Designing a minibinder against MobC

Our target was the mobilisation protein MobC from Eubacteriales: MANRSRPYSVHIMVTEEEKELIEEKRKLAGFSNTGAYMRKIAIDGQIFKLDNAPLKVVSSQMTGIATNINQIAKRVNSTDTIYDDDIKEIKEMTNEIWLSLKSILSKLP

The starting binder had 70 residues: DDDDDDDDEISKILNILLELSKTLKSIIKKLAKQLSSGDDDDDKKKKRKALKSLEEIKEELREIAEILVQ

Here is the predicted structure of the unmutated complex.
């Protein structure tokens, strides 16, 4: 075999968390090959400049919600009981996230 | 290395969605175990409804993640 069709390389350094996130995004997008995924996003993807202040509010809300849901999970694991109010609370918190994200996404150009 | 710490808020949101999915999966597994233990009827019907609701929430989180990946 004489030549590679892609003879050049591009390198990035990532944290463990970034690696996991890249892999999950690849799976969600339906790619089995990380190189193919990275090329697709870098070449054909759109970069949106978003105001960070609303995104920080959503990120902070999601952190609080994740903490609350984890507390429910700990109680369920120790008591083997999950209440209808727990499910209602999780649904309400998830809906708040959904509405906040839809609002931010609707402001994209 | 030369790289700066370059976290954006979208990446933070996706990471939180992953953690939420893991937590919901844990609750779903616990509830599914209780359903397979064999006690019946009104309590089991209530737990099945809860299981369905949690699975729907998990799917909604996946849909949010798909939007953010686009």
């Amino acid at each position: 075999m004489a030549n590679r069709s892609r003879p050049y390389s591009v390198h990035i350094m990532v944290t463990e968390e970034e690696k996991e996130l890249i892999e999950e995004k690849r799976k969600l997008a339906g790619f089995s090959n990380t190189g193919a995924y990275m090329r697709k996003i870098a070449i054909d993807g759109q970069i949106f400049k978003l105001d960070n202040a609303p995104l920080k509010v959503v990120s902070s809300q999601m952190t609080g919600i994740a903490t609350n849901i984890n507390q429910i999970a700990k109680r369920v694991n120790s008591t083997d009981t999950i209440y209808d109010d727990d499910i209602k609370e999780i649904k309400e918190m998830t809906n708040e996230i959904w509405l906040s994200l839809k609002s931010i996404l609707s402001k994209l150009p | 290395d030369d790289d700066d710490d370059d976290d954006d808020e979208i990446s933070k949101i996706l990471n939180i969605l992953l953690e939420l999915s893991k937590t919901l999966k844990s609750i779903i597994k616990k509830l599914a175990k209780q359903l397979s233990s064999g006690d019946d009827d009104d309590d089991k019907k209530k737990k099945r409804k809860a299981l369905k609701s949690l699975e729907e929430i998990k799917e909604e989180l996946r849909e949010i993640a798909e939007i953010l990946v686009q």

Every structure and change in binding you will hear about was predicted by computation, and none was observed in an experiment.

1. In the presence of Ile64→Arg, predicted binding to the target was diminished, so the starting design remained our template, the best design so far. Ile64, in the binder's second helix, had rested against the target's Trp98 and Leu101. With arginine, the binder could not be placed reliably, probably because a charged group suited that hydrophobic patch poorly.

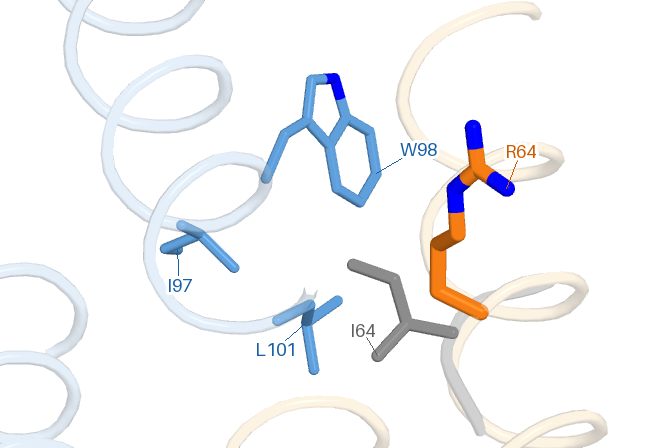
Ile64→Arg is shown with the old side chain in gray, the new one in orange, and target Ile97, Trp98 and Leu101 in blue. Here and below, any dashes link polar atoms that lie close in one sampled model; the text goes by what most predictions agree on, which may be fewer bonds.

2. For Glu19→Lys, in the first helix, the prediction was essentially unchanged binding, and the template stayed. The glutamate had no consistent partner, whereas the lysine formed a salt bridge with target Glu17. Exposed charge pairs often gain little, since water already solvates both partners well.

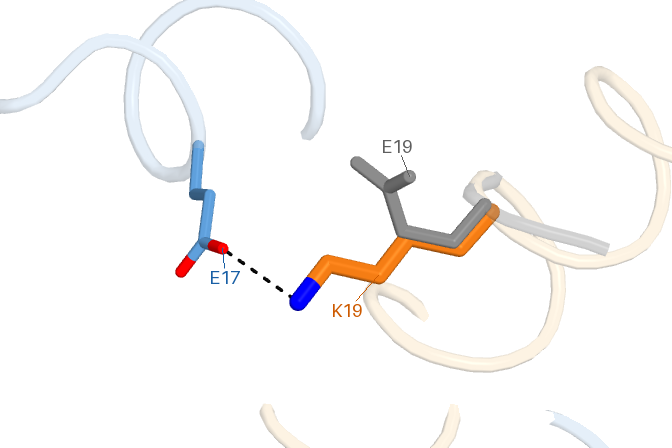
Glu19→Lys is shown beside target Glu17.

3. When Glu9→Asp, Leu14→Glu and Asn15→Leu were introduced into the template's first helix, predicted binding declined, and none was kept. The shorter Asp9 still reached target Leu55 but lost Lys56 and a hydrogen bond to Ser59. Binder positions 14 and 18 lost target Lys25 and Glu24, respectively, and Leu15 found no lasting partner. The thinner packing may explain the decline, though no single substitution could be blamed.

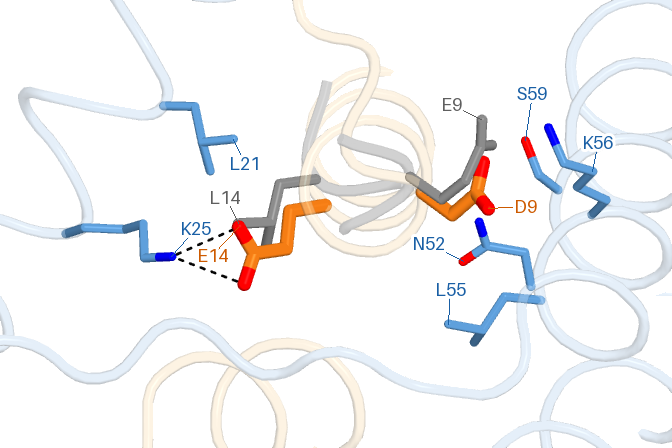
Glu9→Asp and Leu14→Glu are shown with target Leu21, Lys25, Leu55, Lys56 and Ser59.

4. In the Glu9→Ile variant, modelled binding was about as strong as in the template, which was retained. Isoleucine lay against target Leu55 and Lys56, as glutamate had, but gave up the hydrogen bond to Ser59. That bond therefore seemed dispensable as long as the side chain covered the same surface.

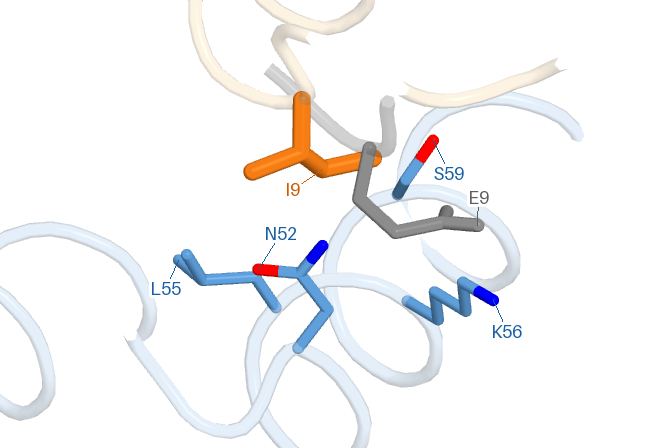
Glu9→Ile is shown with target Asn52, Leu55, Lys56 and Ser59.

5. If Ser11→Ala, Leu31→Ile and Ile57→Met were made together, the binder was expected to bind worse, so they were dropped. Positions 31 and 57 kept their target partners, Ile82 for the former and Ile90, Lys91 and Thr94 for the latter. Position 11 lost a glancing contact with target Leu21, and binder Leu14 and Leu18 came away from the target. Those losses may have mattered, but the contacts identified no culprit.

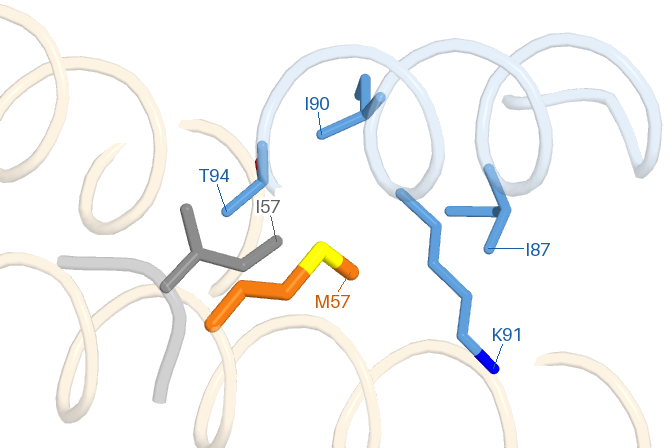
Ile57→Met is shown with target Ile87, Ile90, Lys91 and Thr94.

6. With Ile57→Met alone, predicted binding appeared unaffected, and the template stood. In the second helix, methionine kept target Thr94 but let go of Ile90 and Lys91, while binder Leu68 picked up target Leu105. Another hydrophobic side chain was apparently acceptable here, suggesting that the previous decline involved at least one of the other substitutions.

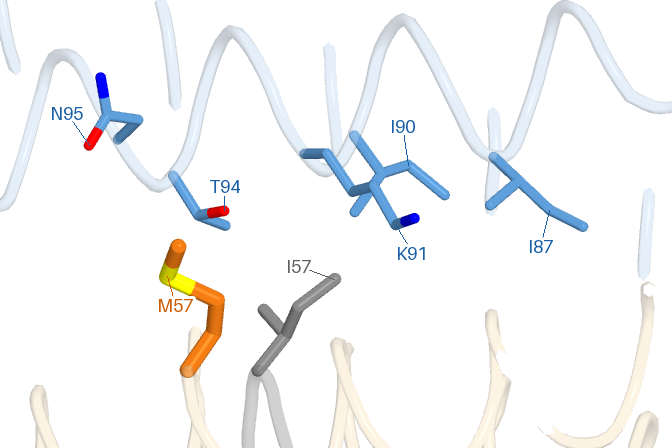
Ile57→Met is shown with target Ile87, Ile90, Lys91, Thr94 and Asn95.

7. For Ile16→Asp, Ile64→Leu and Val69→Thr, the prediction was weaker binding, and the set was discarded. In the template, Ile16 had met target Met62, Ile64 target Trp98 and Leu101, and Val69 target Leu28. The variant gave no dependable arrangement to inspect. Putting charged or polar groups against hydrophobic partners was a plausible cost, but I could not separate it from the change of shape at 64.

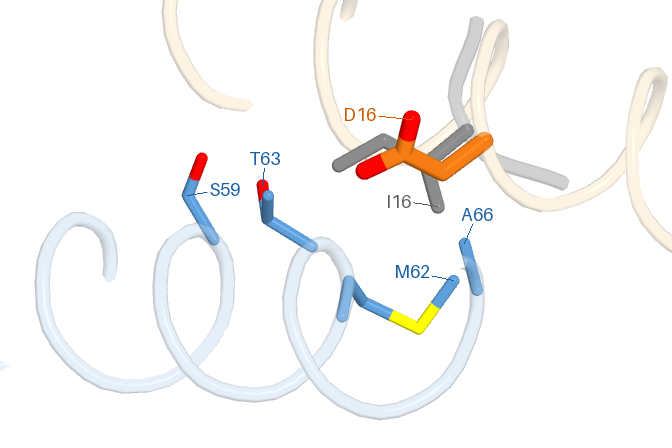
Ile16→Asp is shown with target Ser59, Met62, Thr63 and Ala66.

8. When Asp7→Ser, Gln34→Val and Leu61→Ser entered the template, predicted binding fell sharply, and they went no further. Binder Asp7, in the opening loop, had sat near the like-charged target Glu18. Gln34 had hydrogen-bonded to the backbone of target Asp80, and Leu61 had only grazed target Thr94. The new placement was uncertain. Valine's side chain cannot make that hydrogen bond, and serine at 61 might have loosened the binder's own core, but both explanations remained guesses.

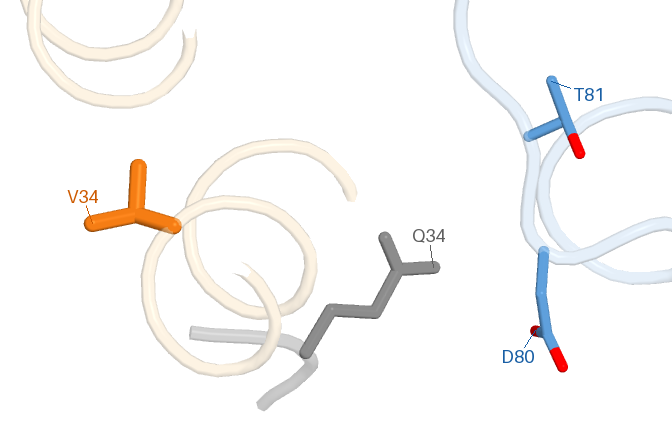
Gln34→Val is shown near target Asp80 and Thr81, with the variant superimposed on the earlier design's pose.

9. In the variant with Ser11→Asp, Ser26→Tyr and Ile27→Gly, computed binding was far weaker, leaving the template in place. The serines had only brushed target Leu21 and Asn77, whereas Ile27 had covered target Ala73. No trustworthy complex emerged. Glycine removes packing and tends to destabilise helices, which made it a reasonable suspect, although the added charge or the bulky tyrosine could also have contributed.

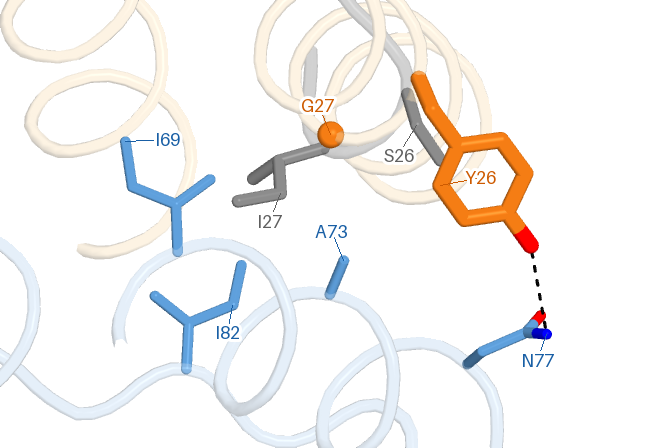
Ile27→Gly and Ser26→Tyr are shown with target Ile69, Ala73, Asn77 and Ile82.

10. If Leu20→Ile and Lys46→Arg were made, the binder was expected to bind better, and this became the template. In the first helix, Ile20 kept target Ala66 and exchanged Ile69 for Ile65. In the second, Arg46 only skimmed target Asp84, as lysine had. Hydrogen bonds appeared from binder Glu19 and Ser53 to target Asn70 and Lys91, respectively, while contacts with target Glu24, Lys25 and Leu28 disappeared. The binder may have settled into a better fit, with the credit belonging to the pair.

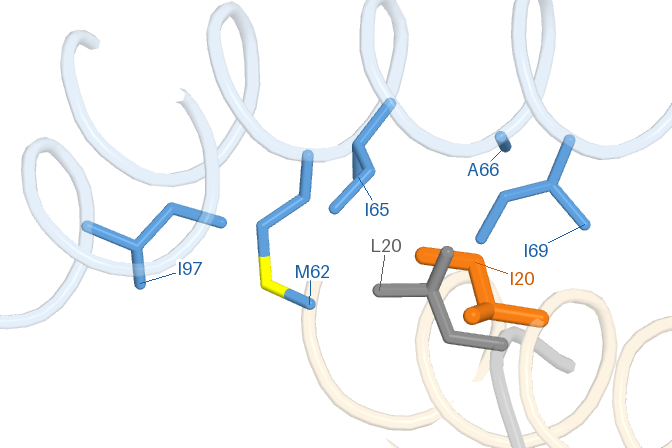
Leu20→Ile is shown with target Met62, Ile65, Ala66, Ile69 and Ile97.

11. In the presence of Asp5→Glu, Ile13→Lys and Gln34→Asp, predicted binding was greatly diminished, and all were rejected. Ile13 had nestled among target Leu55, Val58, Ser59 and Met62, Gln34 had lain against target Asp80, and Asp5 had scarcely reached target Asn52. The variant's position could not be resolved. Burying lysine in a largely hydrophobic site could have been costly, as could putting aspartate beside another aspartate.

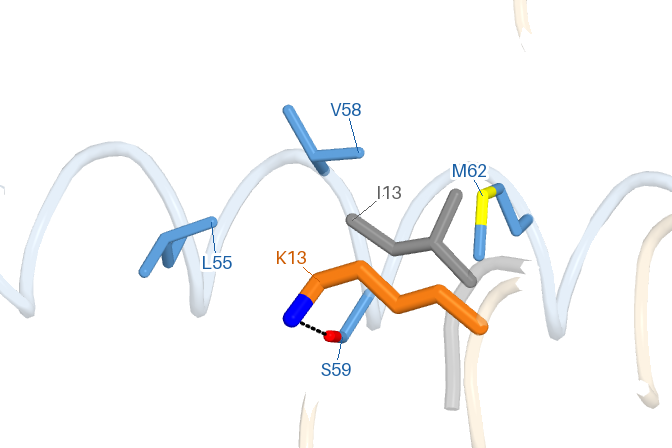
Ile13→Lys is shown with target Leu55, Val58, Ser59 and Met62.

12. For Asp6→Ser, the predicted binding was about level with the template's, so it was not adopted. This loop position switched from target Asn52 to Leu50, and contacts elsewhere were both gained and lost. The loop's touch on the target seemed to contribute little.

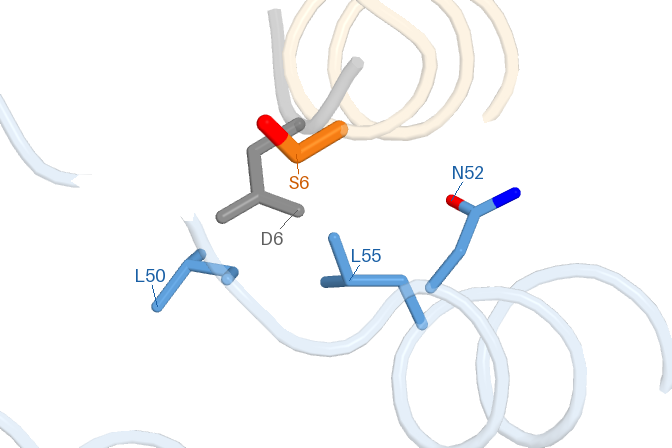
Asp6→Ser is shown near target Leu50, Asn52 and Leu55, with the old binder superimposed on the new pose.

13. When Ala50→Met was introduced, predicted binding improved greatly, and the variant became the template. Alanine, in the second helix, had reached only target Ile87. Methionine kept that partner and extended to Ile82, Tyr83 and Asp84, where a target loop runs into a helix. Its long, flexible, nonpolar side chain probably filled space that alanine had left empty. The gain came even though binder Glu19 and Thr23 lost their hydrogen bonds to target Asn70.

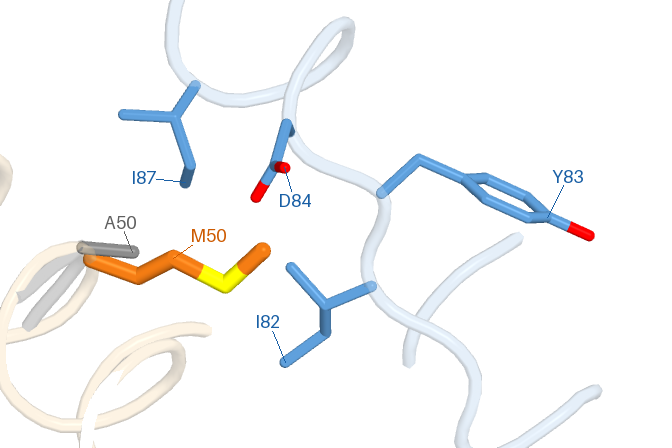
Ala50→Met is shown near target Ile82, Tyr83, Asp84 and Ile87, with the old binder superimposed on the new pose.

14. In the Ile16→Asp variant, modelled binding was far weaker than in the template, and isoleucine stayed. Aspartate preserved the first helix's contact with target Met62 and even added hydrogen bonds to Thr63, including its backbone. Why the loss, then? Most likely those bonds could not repay the cost of stripping water from a carboxylate and removing hydrophobic cover from the methionine.

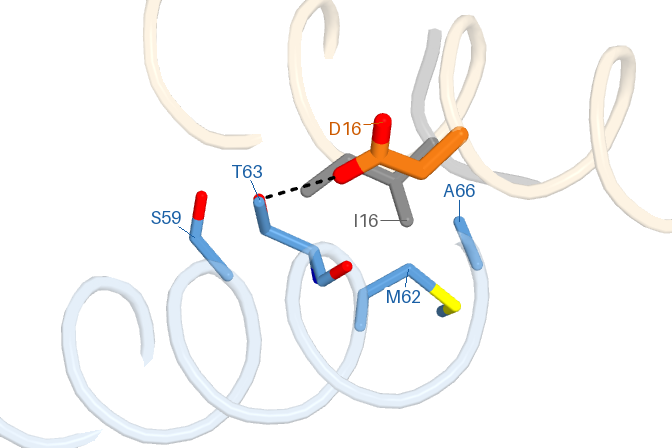
Ile16→Asp is shown with target Ser59, Met62, Thr63 and Ala66.

15. If Ile16→Leu, Lys30→Arg and Glu66→Asp were made, the binder was expected to bind worse, and the template was left alone. Leu16 kept target Met62 and added Ser59. Arg30 stayed against target Val76 and Asn77, gaining a hydrogen bond to the latter, and kept the salt bridge to Asp80 while losing its packing there. Neither acid at 66 engaged the target consistently. Each substitution was conservative, and the contacts did not clearly explain the decline.

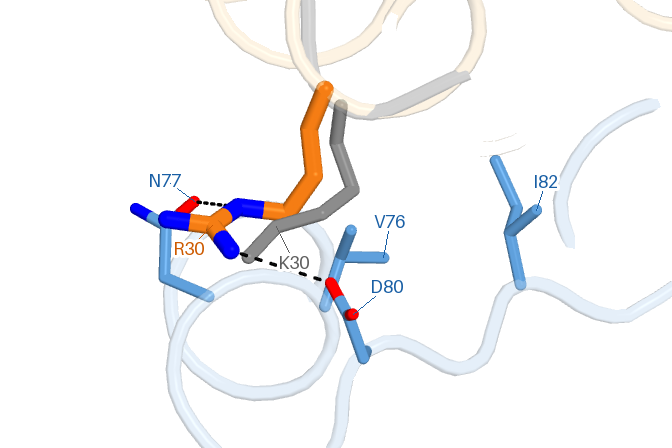
Lys30→Arg is shown with target Val76, Asn77, Asp80 and Ile82.

16. With Glu60→Val, predicted binding was greatly diminished, so glutamate remained. This second-helix residue had made only marginal contact with target Trp98, while valine sat against target Thr94. That exchange did not account for so large a loss. Valine's lower preference for helices, or the removal of a useful negative charge, might have been responsible.

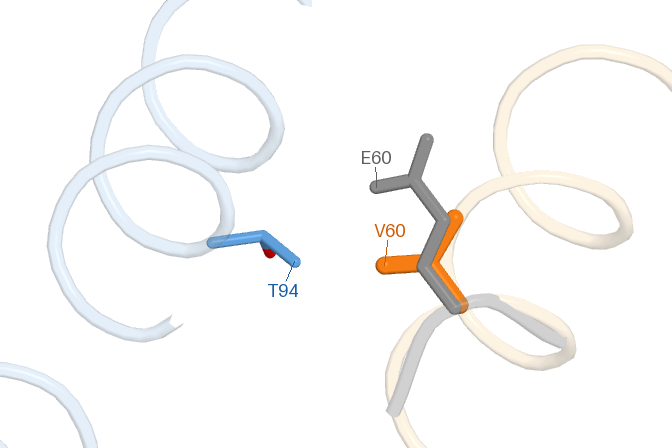
Glu60→Val is shown beside target Thr94.

17. For Glu9→Ile, Gln34→Leu and Ser37→Lys, all in the first helix, the prediction was improved binding, and all were carried into the template. Ile9 kept target Leu55 and Lys56, and binder Ile13 now reached target Leu55 too. Leu34 leaned on target Asp80 where glutamine had bonded to its backbone, while Lys37 had no regular partner. Added nonpolar surface may have helped. Glu9→Ile alone had been neutral on an earlier template, so this step did not establish which substitution mattered.

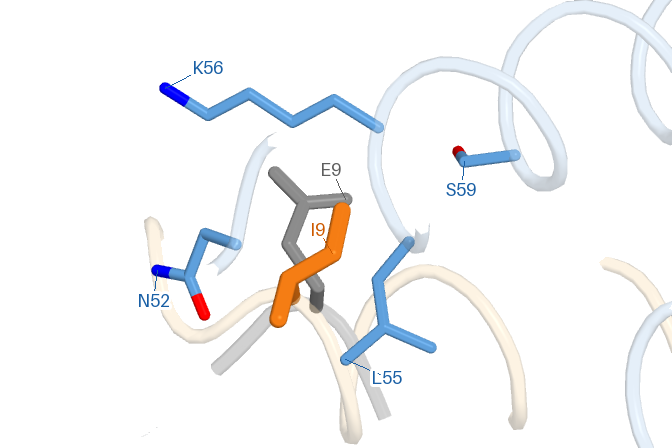
Glu9→Ile is shown with target Asn52, Leu55, Lys56 and Ser59.

18. When Ile57→Met was introduced into this template, predicted binding held steady, and isoleucine was retained. Methionine kept target Ile90 and Lys91 but lost Thr94, while binder Ile64 gained target Lys102. As in step 6, the site seemed to accommodate either hydrophobic shape.

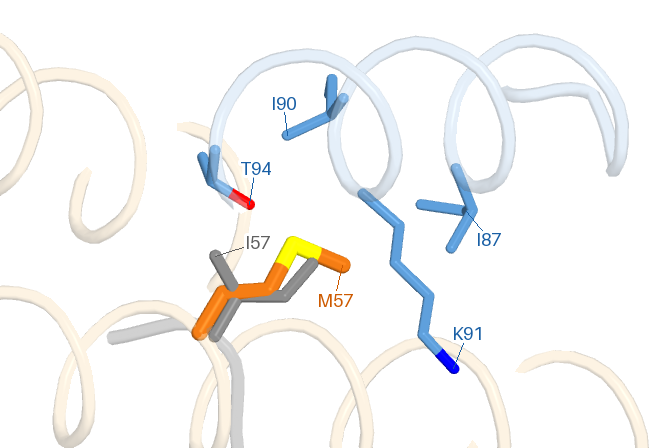
Ile57→Met is shown with target Ile87, Ile90, Lys91 and Thr94.

19. In the variant with Ile16→Asp and Lys45→Arg, computed binding was far weaker than in the template, and neither was kept. Asp16 again met target Met62 and hydrogen-bonded to Thr63, while position 45 had no stable contact before or after. Since Ile16→Asp alone had caused a similarly large loss, a partly buried charge was the likely reason.

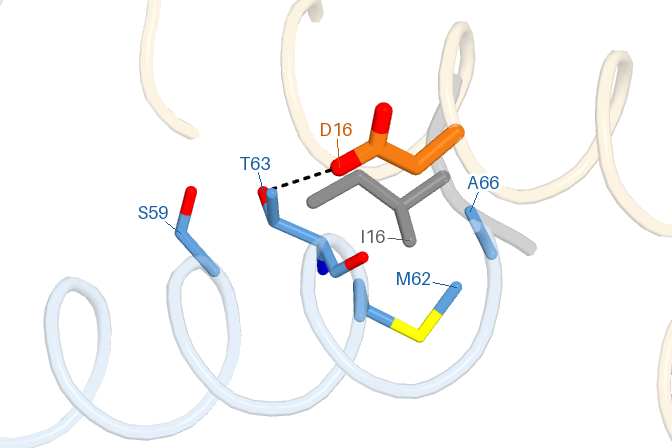
Ile16→Asp is shown with target Ser59, Met62, Thr63 and Ala66.

The best design overall came from step 17 and was predicted to bind far better than the start, with a confidently modelled interface. It carried Glu9→Ile, Leu20→Ile, Gln34→Leu, Ser37→Lys, Lys46→Arg and Ala50→Met.

Its sequence was: DDDDDDDDIISKILNILLEISKTLKSIIKKLAKLLSKGDDDDDKKRKRKMLKSLEEIKEELREIAEILVQ

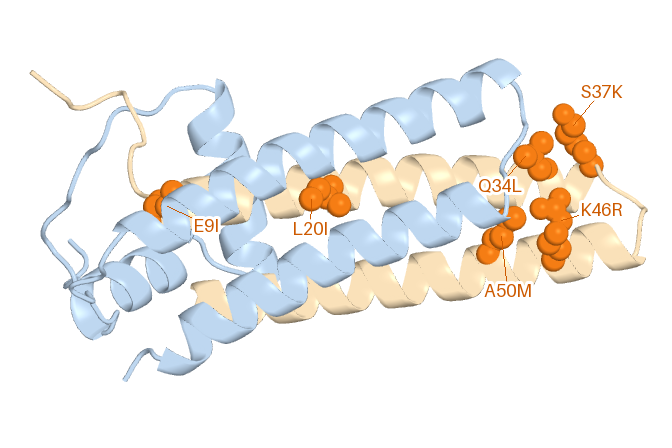
The final complex is shown with the target in pale blue, the binder in pale orange, and the side chains that differ from the start as orange spheres.

So what did this target want? Along the binder's first helix, the predictions favored a hydrophobic stripe at positions 9, 13, 16, 17, 20 and 27, facing the target from Leu55 to Ala73. The evidence was clearest for isoleucine at 16, against target Met62, whereas position 9 also accepted glutamate. Along the second helix, they favored methionine at 50, reaching target Ile82 through Ile87, the only gain traced to a single substitution. Nonpolar residues at 54, 57, 64 and 68 continued that surface to target Trp98 and Leu105, with either isoleucine or methionine serving at 57. Around the target's loop, binder Lys30 and Arg46 paired with target Asp80 and Asp84 in the final model, though neither position was tested alone.

The predictions disfavored aspartate at 16, arginine at 64 and valine in place of Glu60. Lysine at 13, glycine at 27 and serine at 61 were also suspect, but appeared only in combinations. Overall, they favored filling the target's hydrophobic surface and keeping charges at its edges, and an extra hydrogen bond or salt bridge was no guarantee of stronger predicted binding.